# Side-chain replacements in a minibinder against ribosomal protein bS6

A tyrosine stands on the β-sheet of small ribosomal subunit protein bS6, from the PVC group of bacteria, amid nonpolar side chains bordered by arginines. This surface and the target's C-terminal region formed the site for a 65-residue, three-helix minibinder.

Target sequence: MEEGALNKYEAMIILADAVKDTAMEDAIGHVRAEIKKLGGEVDSTTRLGKRAFARPLNKKDAGNYVLIVFSIEGGQLKPLQARLKLSEEVFRTQIVRARPRPASPAKVAEDVLNDNA

Starting binder sequence: SDEEREQARRLVRELIEEIKERGEPFTEEDWHPIRMMAVFNFDLNEEQIDELEENRFEFIKEFLQ

The predicted pose of the binder on its target:
């Protein structure tokens, strides 16, 4: 009986561009609930807003981007994606394994944003 | 394709510029959405994601010039 360790993942969730705020909150809540049902934990949820796609999805050229950072057993990724595909509001998901912070954390990110100030 | 690549670059630039417009210091939390925007729209594989993470600063700087 093997319980795997939880791995950390990042999911980009694409929701329909016509979804109203309340429907968007419901769709996000559904995604978070599906993660929890499979034994995962949601670390953060970030709404990135309505944006274009690099390529059309289902004849649409824009949608609402949501980023969810979460932890789950790796073997549960396929079941999770299958559950999310049943949702009419979720046009696409892409899930990748989170990467640890590099050993040389970027003071450099401050320079990019802060211009030596 | 070239068209898709150009669109992907625009989408990443838009996000980076929005973060810069906040006028607050760039943080680790800002990197997460930038990475995933690039991963999603450039269709990066795992090796390319590792390379992106190693070069996150150079990636962002490219869009601010």
């Amino acid at each position: 009986m093997e319980e795997g360790a939880l791995n950390k993942y990042e999911a980009m969730i694409i929701l329909a561009d016509a979804v109203k705020d309340t429907a968007m909150e419901d769709a996000i809540g559904h995604v978070r609930a599906e993660i929890k049902k499979l034994g995962g934990e949601v670390d953060s949820t970030t709404r990135l807003g309505k944006r274009a796609f690099a390529r059309p999805l289902n004849k649409k050229d824009a949608g609402n981007y949501v980023l969810i950072v979460f932890s789950i057993e790796g073997g549960q990724l396929k079941p999770l994606q299958a559950r999310l595909k049943l949702s009419e509001e979720v046009f696409r998901t892409q899930i990748v394994r989170a990467r640890p912070r590099p050993a040389s954390p970027a003071k450099v990110a401050e320079d990019v944003l802060n211009d030596n100030a | 394709s070239d068209e898709e690549r150009e669109q992907a670059r625009r989408l990443v630039r838009e996000l980076i510029e929005e973060i810069k417009e906040r006028g607050e210091p760039f943080t680790e939390e800002d990197w997460h959405p930038i990475r995933m925007m690039a991963v999603f729209n450039f269709d990066l594989n795992e090796e390319q994601i590792d390379e992106l993470e190693e070069n996150r600063f150079e990636f962002i700087k490219e869009f601010l010039q």

Initially, binder helix 2 lay across the sheet, meeting that tyrosine, Tyr65, along with target Met12, Ile14 and Leu67. Helix 1 ran beside target Arg51 to Arg55, and helix 3 reached target Arg99 and Val112. Each trial applied its replacements to the best design so far and was compared with that design. All structures and effects on binding were computed, and none was tested experimentally.

## The sheet around target Tyr65

In trial 1, M37N+E53K+L64F was predicted to weaken binding greatly. The variant could not be placed reliably on the target. Binder Met37 had rested against target Arg51 and Tyr65, Glu53 had adjoined target Arg99, and Leu64 had lacked a steady partner. Lost nonpolar contact and a lysine near an arginine were both plausible costs, and the starting design was retained.

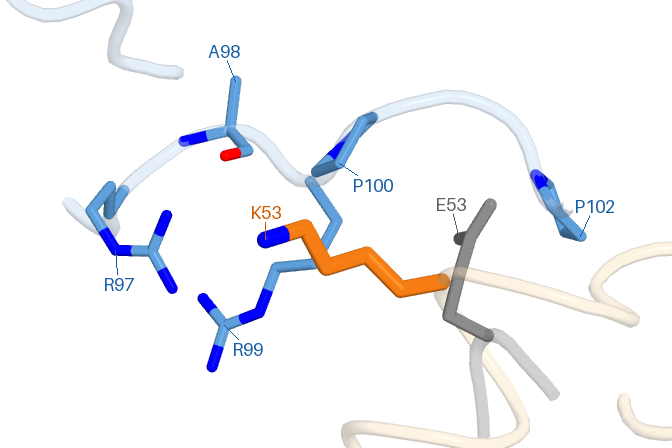
E53K is shown near target Arg99 and Pro102, with the variant laid onto the earlier design's pose, the old side chain gray, the new one orange and target residues blue. Dashes in these pictures mark polar contacts in a single prediction; a bond that most other predictions lack is treated as absent in the text.

Trial 2, L11F+E28D+N41E, was predicted to strengthen binding. Binder Phe11 kept the leucine's contacts with target Ala52 and Phe53, gave up Ala54 and reached Arg51 and Tyr65. Binder position 41 exchanged a hydrogen bond to the target Ala54 backbone for one to Tyr65, while Asp28 preserved the salt bridge to target Arg101. Fuller engagement of the tyrosine may have explained the gain, although no replacement was isolated. All three were carried forward.

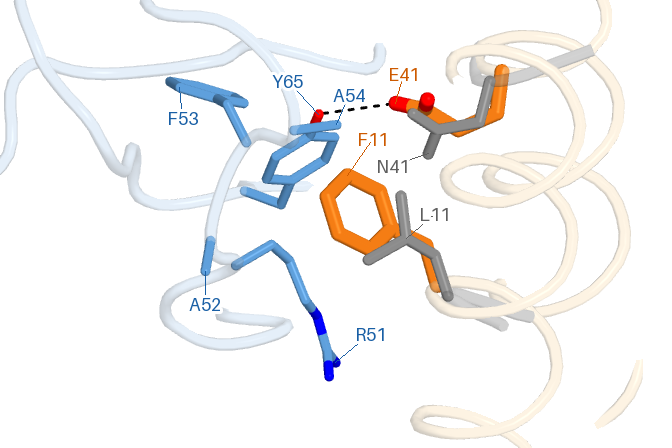
L11F and N41E are shown with target Arg51, Ala52, Phe53, Ala54 and Tyr65.

For F11D+E14W, in trial 3, the prediction was much weaker binding. Binder Asp11 formed a salt bridge with target Arg51 but lost the ring's broad packing. At binder position 14, tryptophan surrendered a salt bridge to that arginine and lay against target Leu48, Gly49 and Arg51. Swapping the places of an aromatic and an acidic group apparently suited this edge of the sheet poorly.

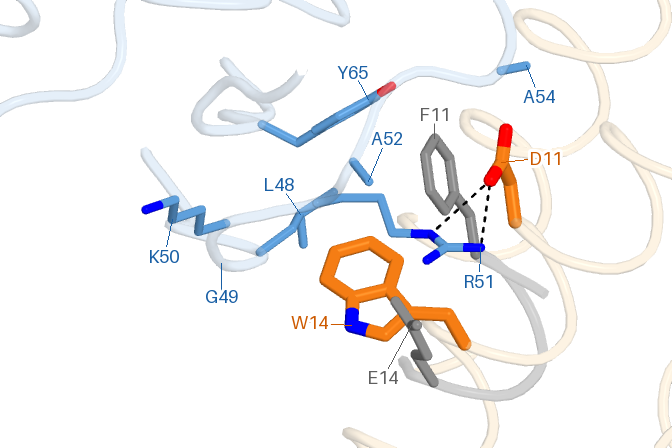
F11D and E14W are shown near target Leu48, Arg51, Ala52 and Tyr65.

## Target Gln94 and the C-terminal region

Trial 4 introduced V39H+F40L+L44V, which was predicted to weaken binding sharply. No dependable arrangement of the complex emerged. Binder Phe40 had covered target Met12, Ile14, Tyr65 and Arg92 to Gln94, whereas binder Val39 and Leu44 had only grazed the sheet. Leucine may have fitted this patch poorly, or histidine may have crowded its rim.

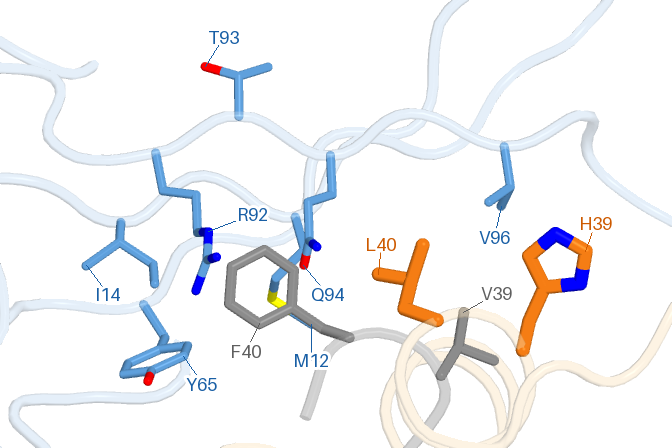
F40L and V39H are shown with target Met12, Ile14, Tyr65, Gln94 and Val96.

R56P+I60F, in trial 5, was predicted to weaken binding. Binder position 56 moved from target Pro102 to Val108, and Phe60 reached target Val112 where isoleucine had made no steady contact. However, binder Met36 lost its contact with target Met12. Because proline cannot donate a backbone hydrogen bond, it may have distorted helix 3.

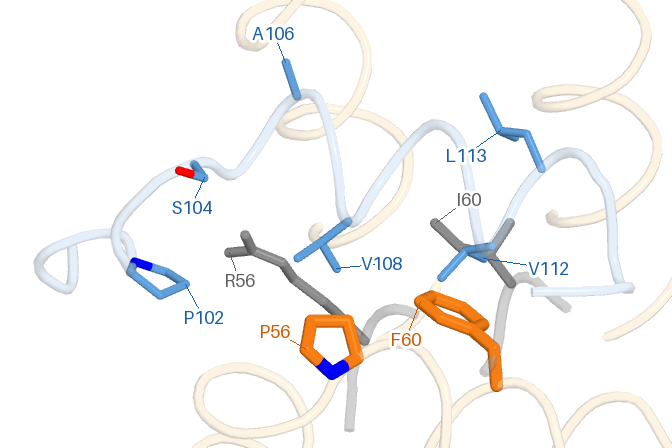
R56P and I60F are shown near target Pro102, Val108 and Val112.

A large weakening of binding was predicted for V39A+L44E in trial 6. The variant's position on the target was uncertain. Both original side chains had merely brushed target Gln94, with Val39 also near target Val96, so their contacts did not explain the size of the effect.

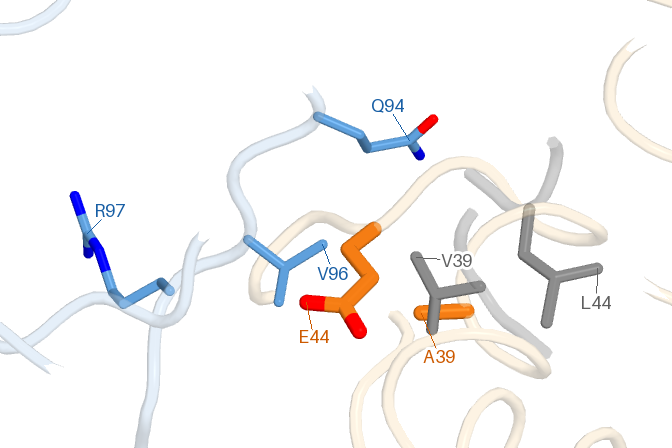
V39A and L44E are shown beside target Gln94, Val96 and Arg97.

In trial 7, D50E+K61V was predicted to weaken binding substantially. Binder Asp50 had paired with target Arg99 and Lys61 had leaned on target Val112, but the variant yielded no trustworthy complex. Since glutamate preserved the charge, its extra length or valine's low helix propensity were possible causes.

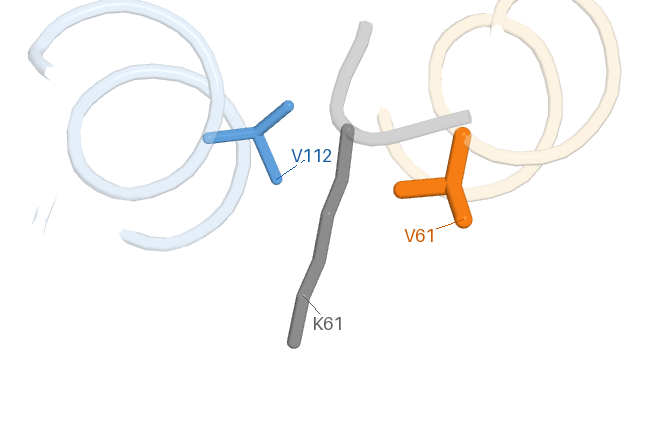
K61V is shown next to target Val112.

Trial 8, E14F+F57H, was expected to weaken binding greatly. Binder Phe14 still touched target Arg51 but could not form the glutamate's salt bridge, and binder Glu41 lost its packing against target Tyr65. His57 met target Val108 and Val112, where phenylalanine had only skimmed Ala109. These added contacts seemingly failed to offset the losses at the sheet.

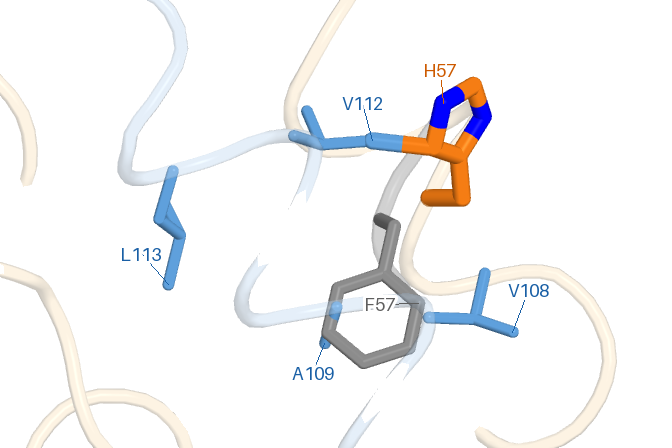
F57H is shown with target Val108, Ala109, Val112 and Leu113.

With F11E+R56I+F57M, in trial 9, predicted binding was far weaker. Of the ring's target partners, binder Glu11 retained only Ala52, and the binder shifted. Ile56 added target Val108 to the existing Pro102 contact, while Met57 reached target Val108, Asp111 and Val112. As in trial 3, an acid at position 11 probably made a poor substitute for aromatic packing.

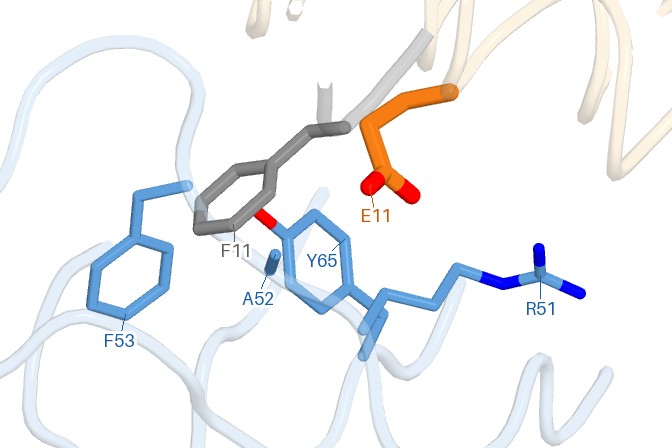
F11E is shown with target Arg51, Ala52, Phe53 and Tyr65.

## The sheet around target Met12 and Glu10

Trial 10 applied F40I+E53D to the design from trial 2 and was predicted to strengthen binding. Binder Ile40 kept contact with target Met12, Ile14, Arg92 and Gln94, released Tyr65 and Thr93, and hydrogen-bonded to Arg92 through its own backbone. Binder Asp53 gained a salt bridge to target Arg99 as binder Glu46 lost one. New contacts from binder Pro33, Arg35 and Val39 suggested that helix 2 had settled more snugly, though either replacement could have supplied the gain. This variant became the best design so far.

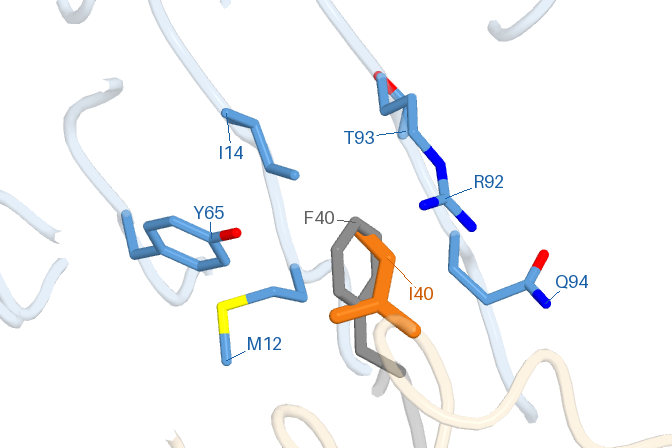
F40I is shown among target Met12, Ile14, Tyr65, Arg92 and Gln94.

F26I+R35E+K61M, in trial 11, was predicted to weaken binding severely. The complex could not be modeled with confidence. Binder Arg35 had formed a salt bridge with target Glu10 and a hydrogen bond to the Arg97 backbone, so reversing its charge probably introduced repulsion. Removing the Phe26 ring from target Leu113 and Asn114 may have contributed, whereas Lys61 had made only marginal contact with target Val112.

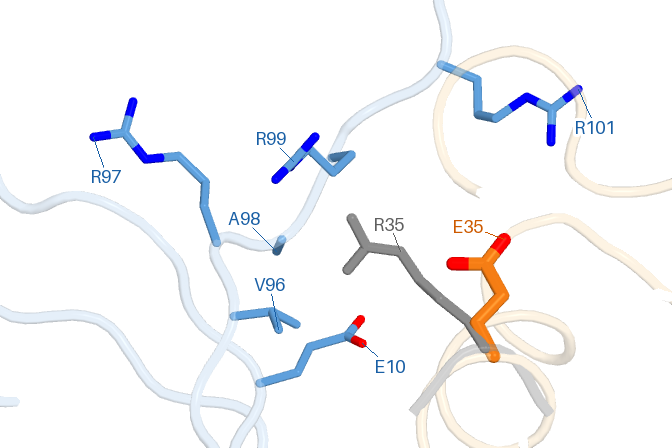
R35E is shown near target Glu10, Arg97 and Arg99.

In trial 12, Q7A+I40Q gave much weaker predicted binding. The binder found no well-defined placement. Alanine could not reproduce the hydrogen bond from binder Gln7 to the target Ala54 backbone, and Gln40 put a polar amide where isoleucine had covered target Met12 and Ile14. Either change could have been costly.

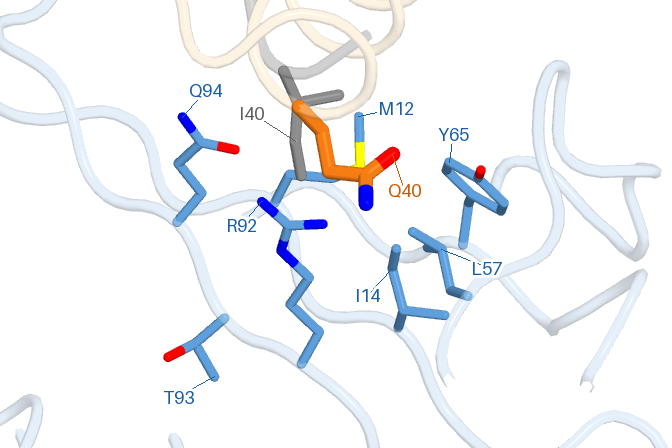
I40Q is shown with target Met12, Ile14, Arg92 and Gln94.

Trial 13, F11L+M37F+I40F, was predicted to weaken binding greatly. Binder Leu11 no longer reached target Arg51 or Tyr65, and Phe40 lost target Met12, Gln94 and the hydrogen bond to Arg92 while meeting Phe53, Leu57 and Tyr65. Binder Phe37 added target Met12 and Arg51 to the methionine's Tyr65 contact. The neighboring rings may have competed for space, but the trial also undid parts of both earlier gains.

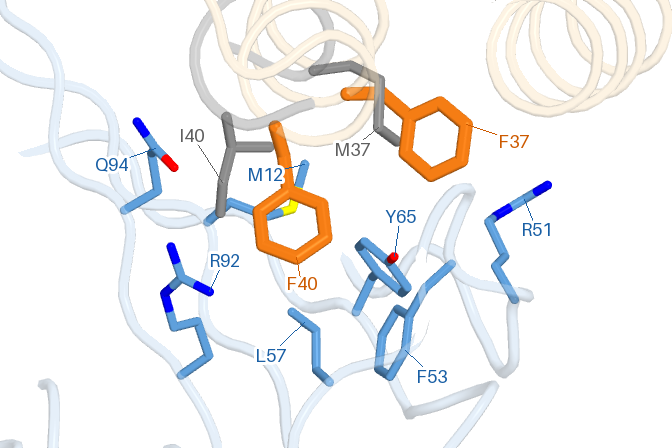
I40F and M37F are shown near target Met12, Arg51, Phe53 and Tyr65.

Binding was predicted to weaken sharply with Q7V+R35W in trial 14. Binder Val7 lost the glutamine's hold on target Phe53 and Ala54. Binder Trp35 lay against target Val96 and Arg99, without the arginine's links to Glu10 and Arg97. The binder shifted, suggesting that these polar interactions had helped to hold it in register.

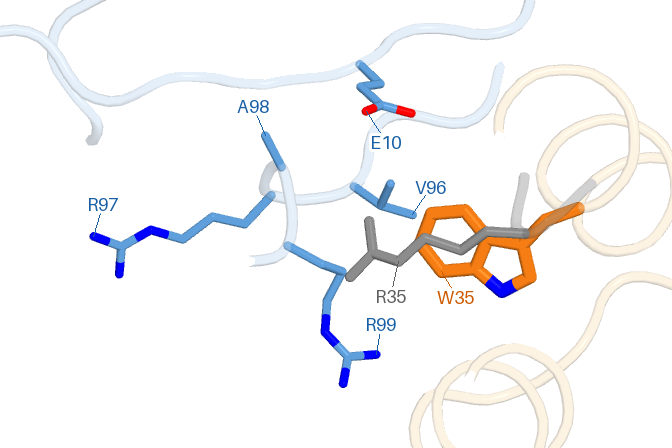
R35W is shown with target Glu10, Val96, Arg97 and Arg99.

## Target Leu113 and the flanks of the sheet

In trial 15, F11Y+F57Y+I60M was predicted to weaken binding by a wide margin. The binder moved, and Tyr11 touched target Ala54 in place of the phenylalanine's partners. Binder positions 57 and 60 left the target's C-terminal helix, with Tyr57 glancing off target Pro102 and Ala103 and Met60 meeting target Pro105. The added hydroxyl groups may have been hard to accommodate, although their effects were not separated from that of I60M.

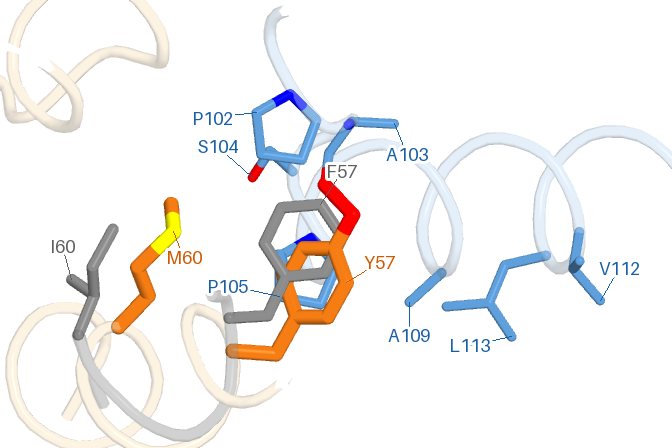
F57Y and I60M are shown near target Pro102, Pro105, Val112 and Leu113.

Trial 16, F26Y+P33E+I40V, was predicted to weaken binding greatly. Binder Tyr26 lost the contacts with target Leu113 and Asn114, and Glu33 kept target Leu48 but lost Leu67. Binder Val40 preserved its backbone hydrogen bond to target Arg92 while exchanging Ile14 for Tyr65. Added polarity beside the target's leucines was a plausible cause, as was the smaller side chain at position 40.

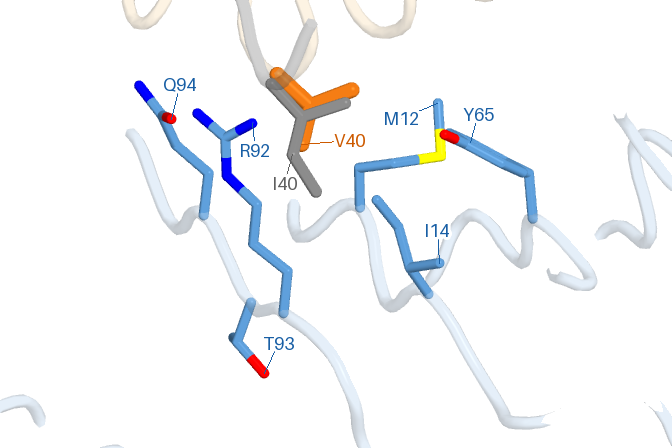
I40V is shown among target Met12, Ile14, Tyr65, Arg92 and Gln94.

## The whole interface

The best design overall came from trial 10 and carried L11F+E28D+F40I+N41E+E53D. Its interface was modeled with confidence, and its predicted binding was far stronger than that of the starting design.

Final binder sequence: SDEEREQARRFVRELIEEIKERGEPFTDEDWHPIRMMAVIEFDLNEEQIDELDENRFEFIKEFLQ

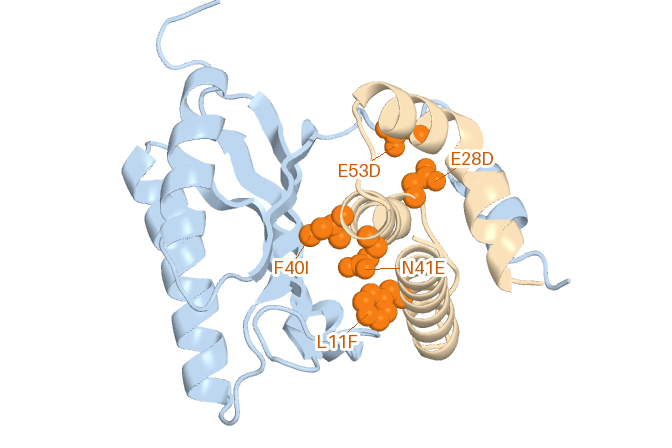
The final complex is shown with the target pale blue, the binder pale orange and the side chains that differ from the start as orange spheres.

Because replacements always came in groups, preferences at single positions remained inferences. The predictions favored a nonpolar center on helix 2, with binder Pro33, Met36, Met37 and Ile40 covering the target's sheet and the branched Ile40 lying over target Met12 and Ile14. Beside it, they favored an aromatic Phe11 and a hydrogen-bonding Glu41 at target Tyr65. Binder Phe26, Phe57 and Ile60 offered another nonpolar surface to target Leu113.

Around these patches, the favored binder supplied polar complements: Glu3 for target Arg55, Glu14 and Glu18 for target Arg51, Asp53 for target Arg99, Arg35 for target Glu10, and Gln7 for the target Ala54 backbone. The predictions disfavored combinations that added polarity at binder positions 11, 26, 33, 37 or 40, removed the polar links at 7, 14 or 35, or put proline within helix 3. Even lightly contacting positions such as 39 and 44 called for caution, and new contacts with the target's C-terminal helix did not rescue designs that lost contacts on the sheet.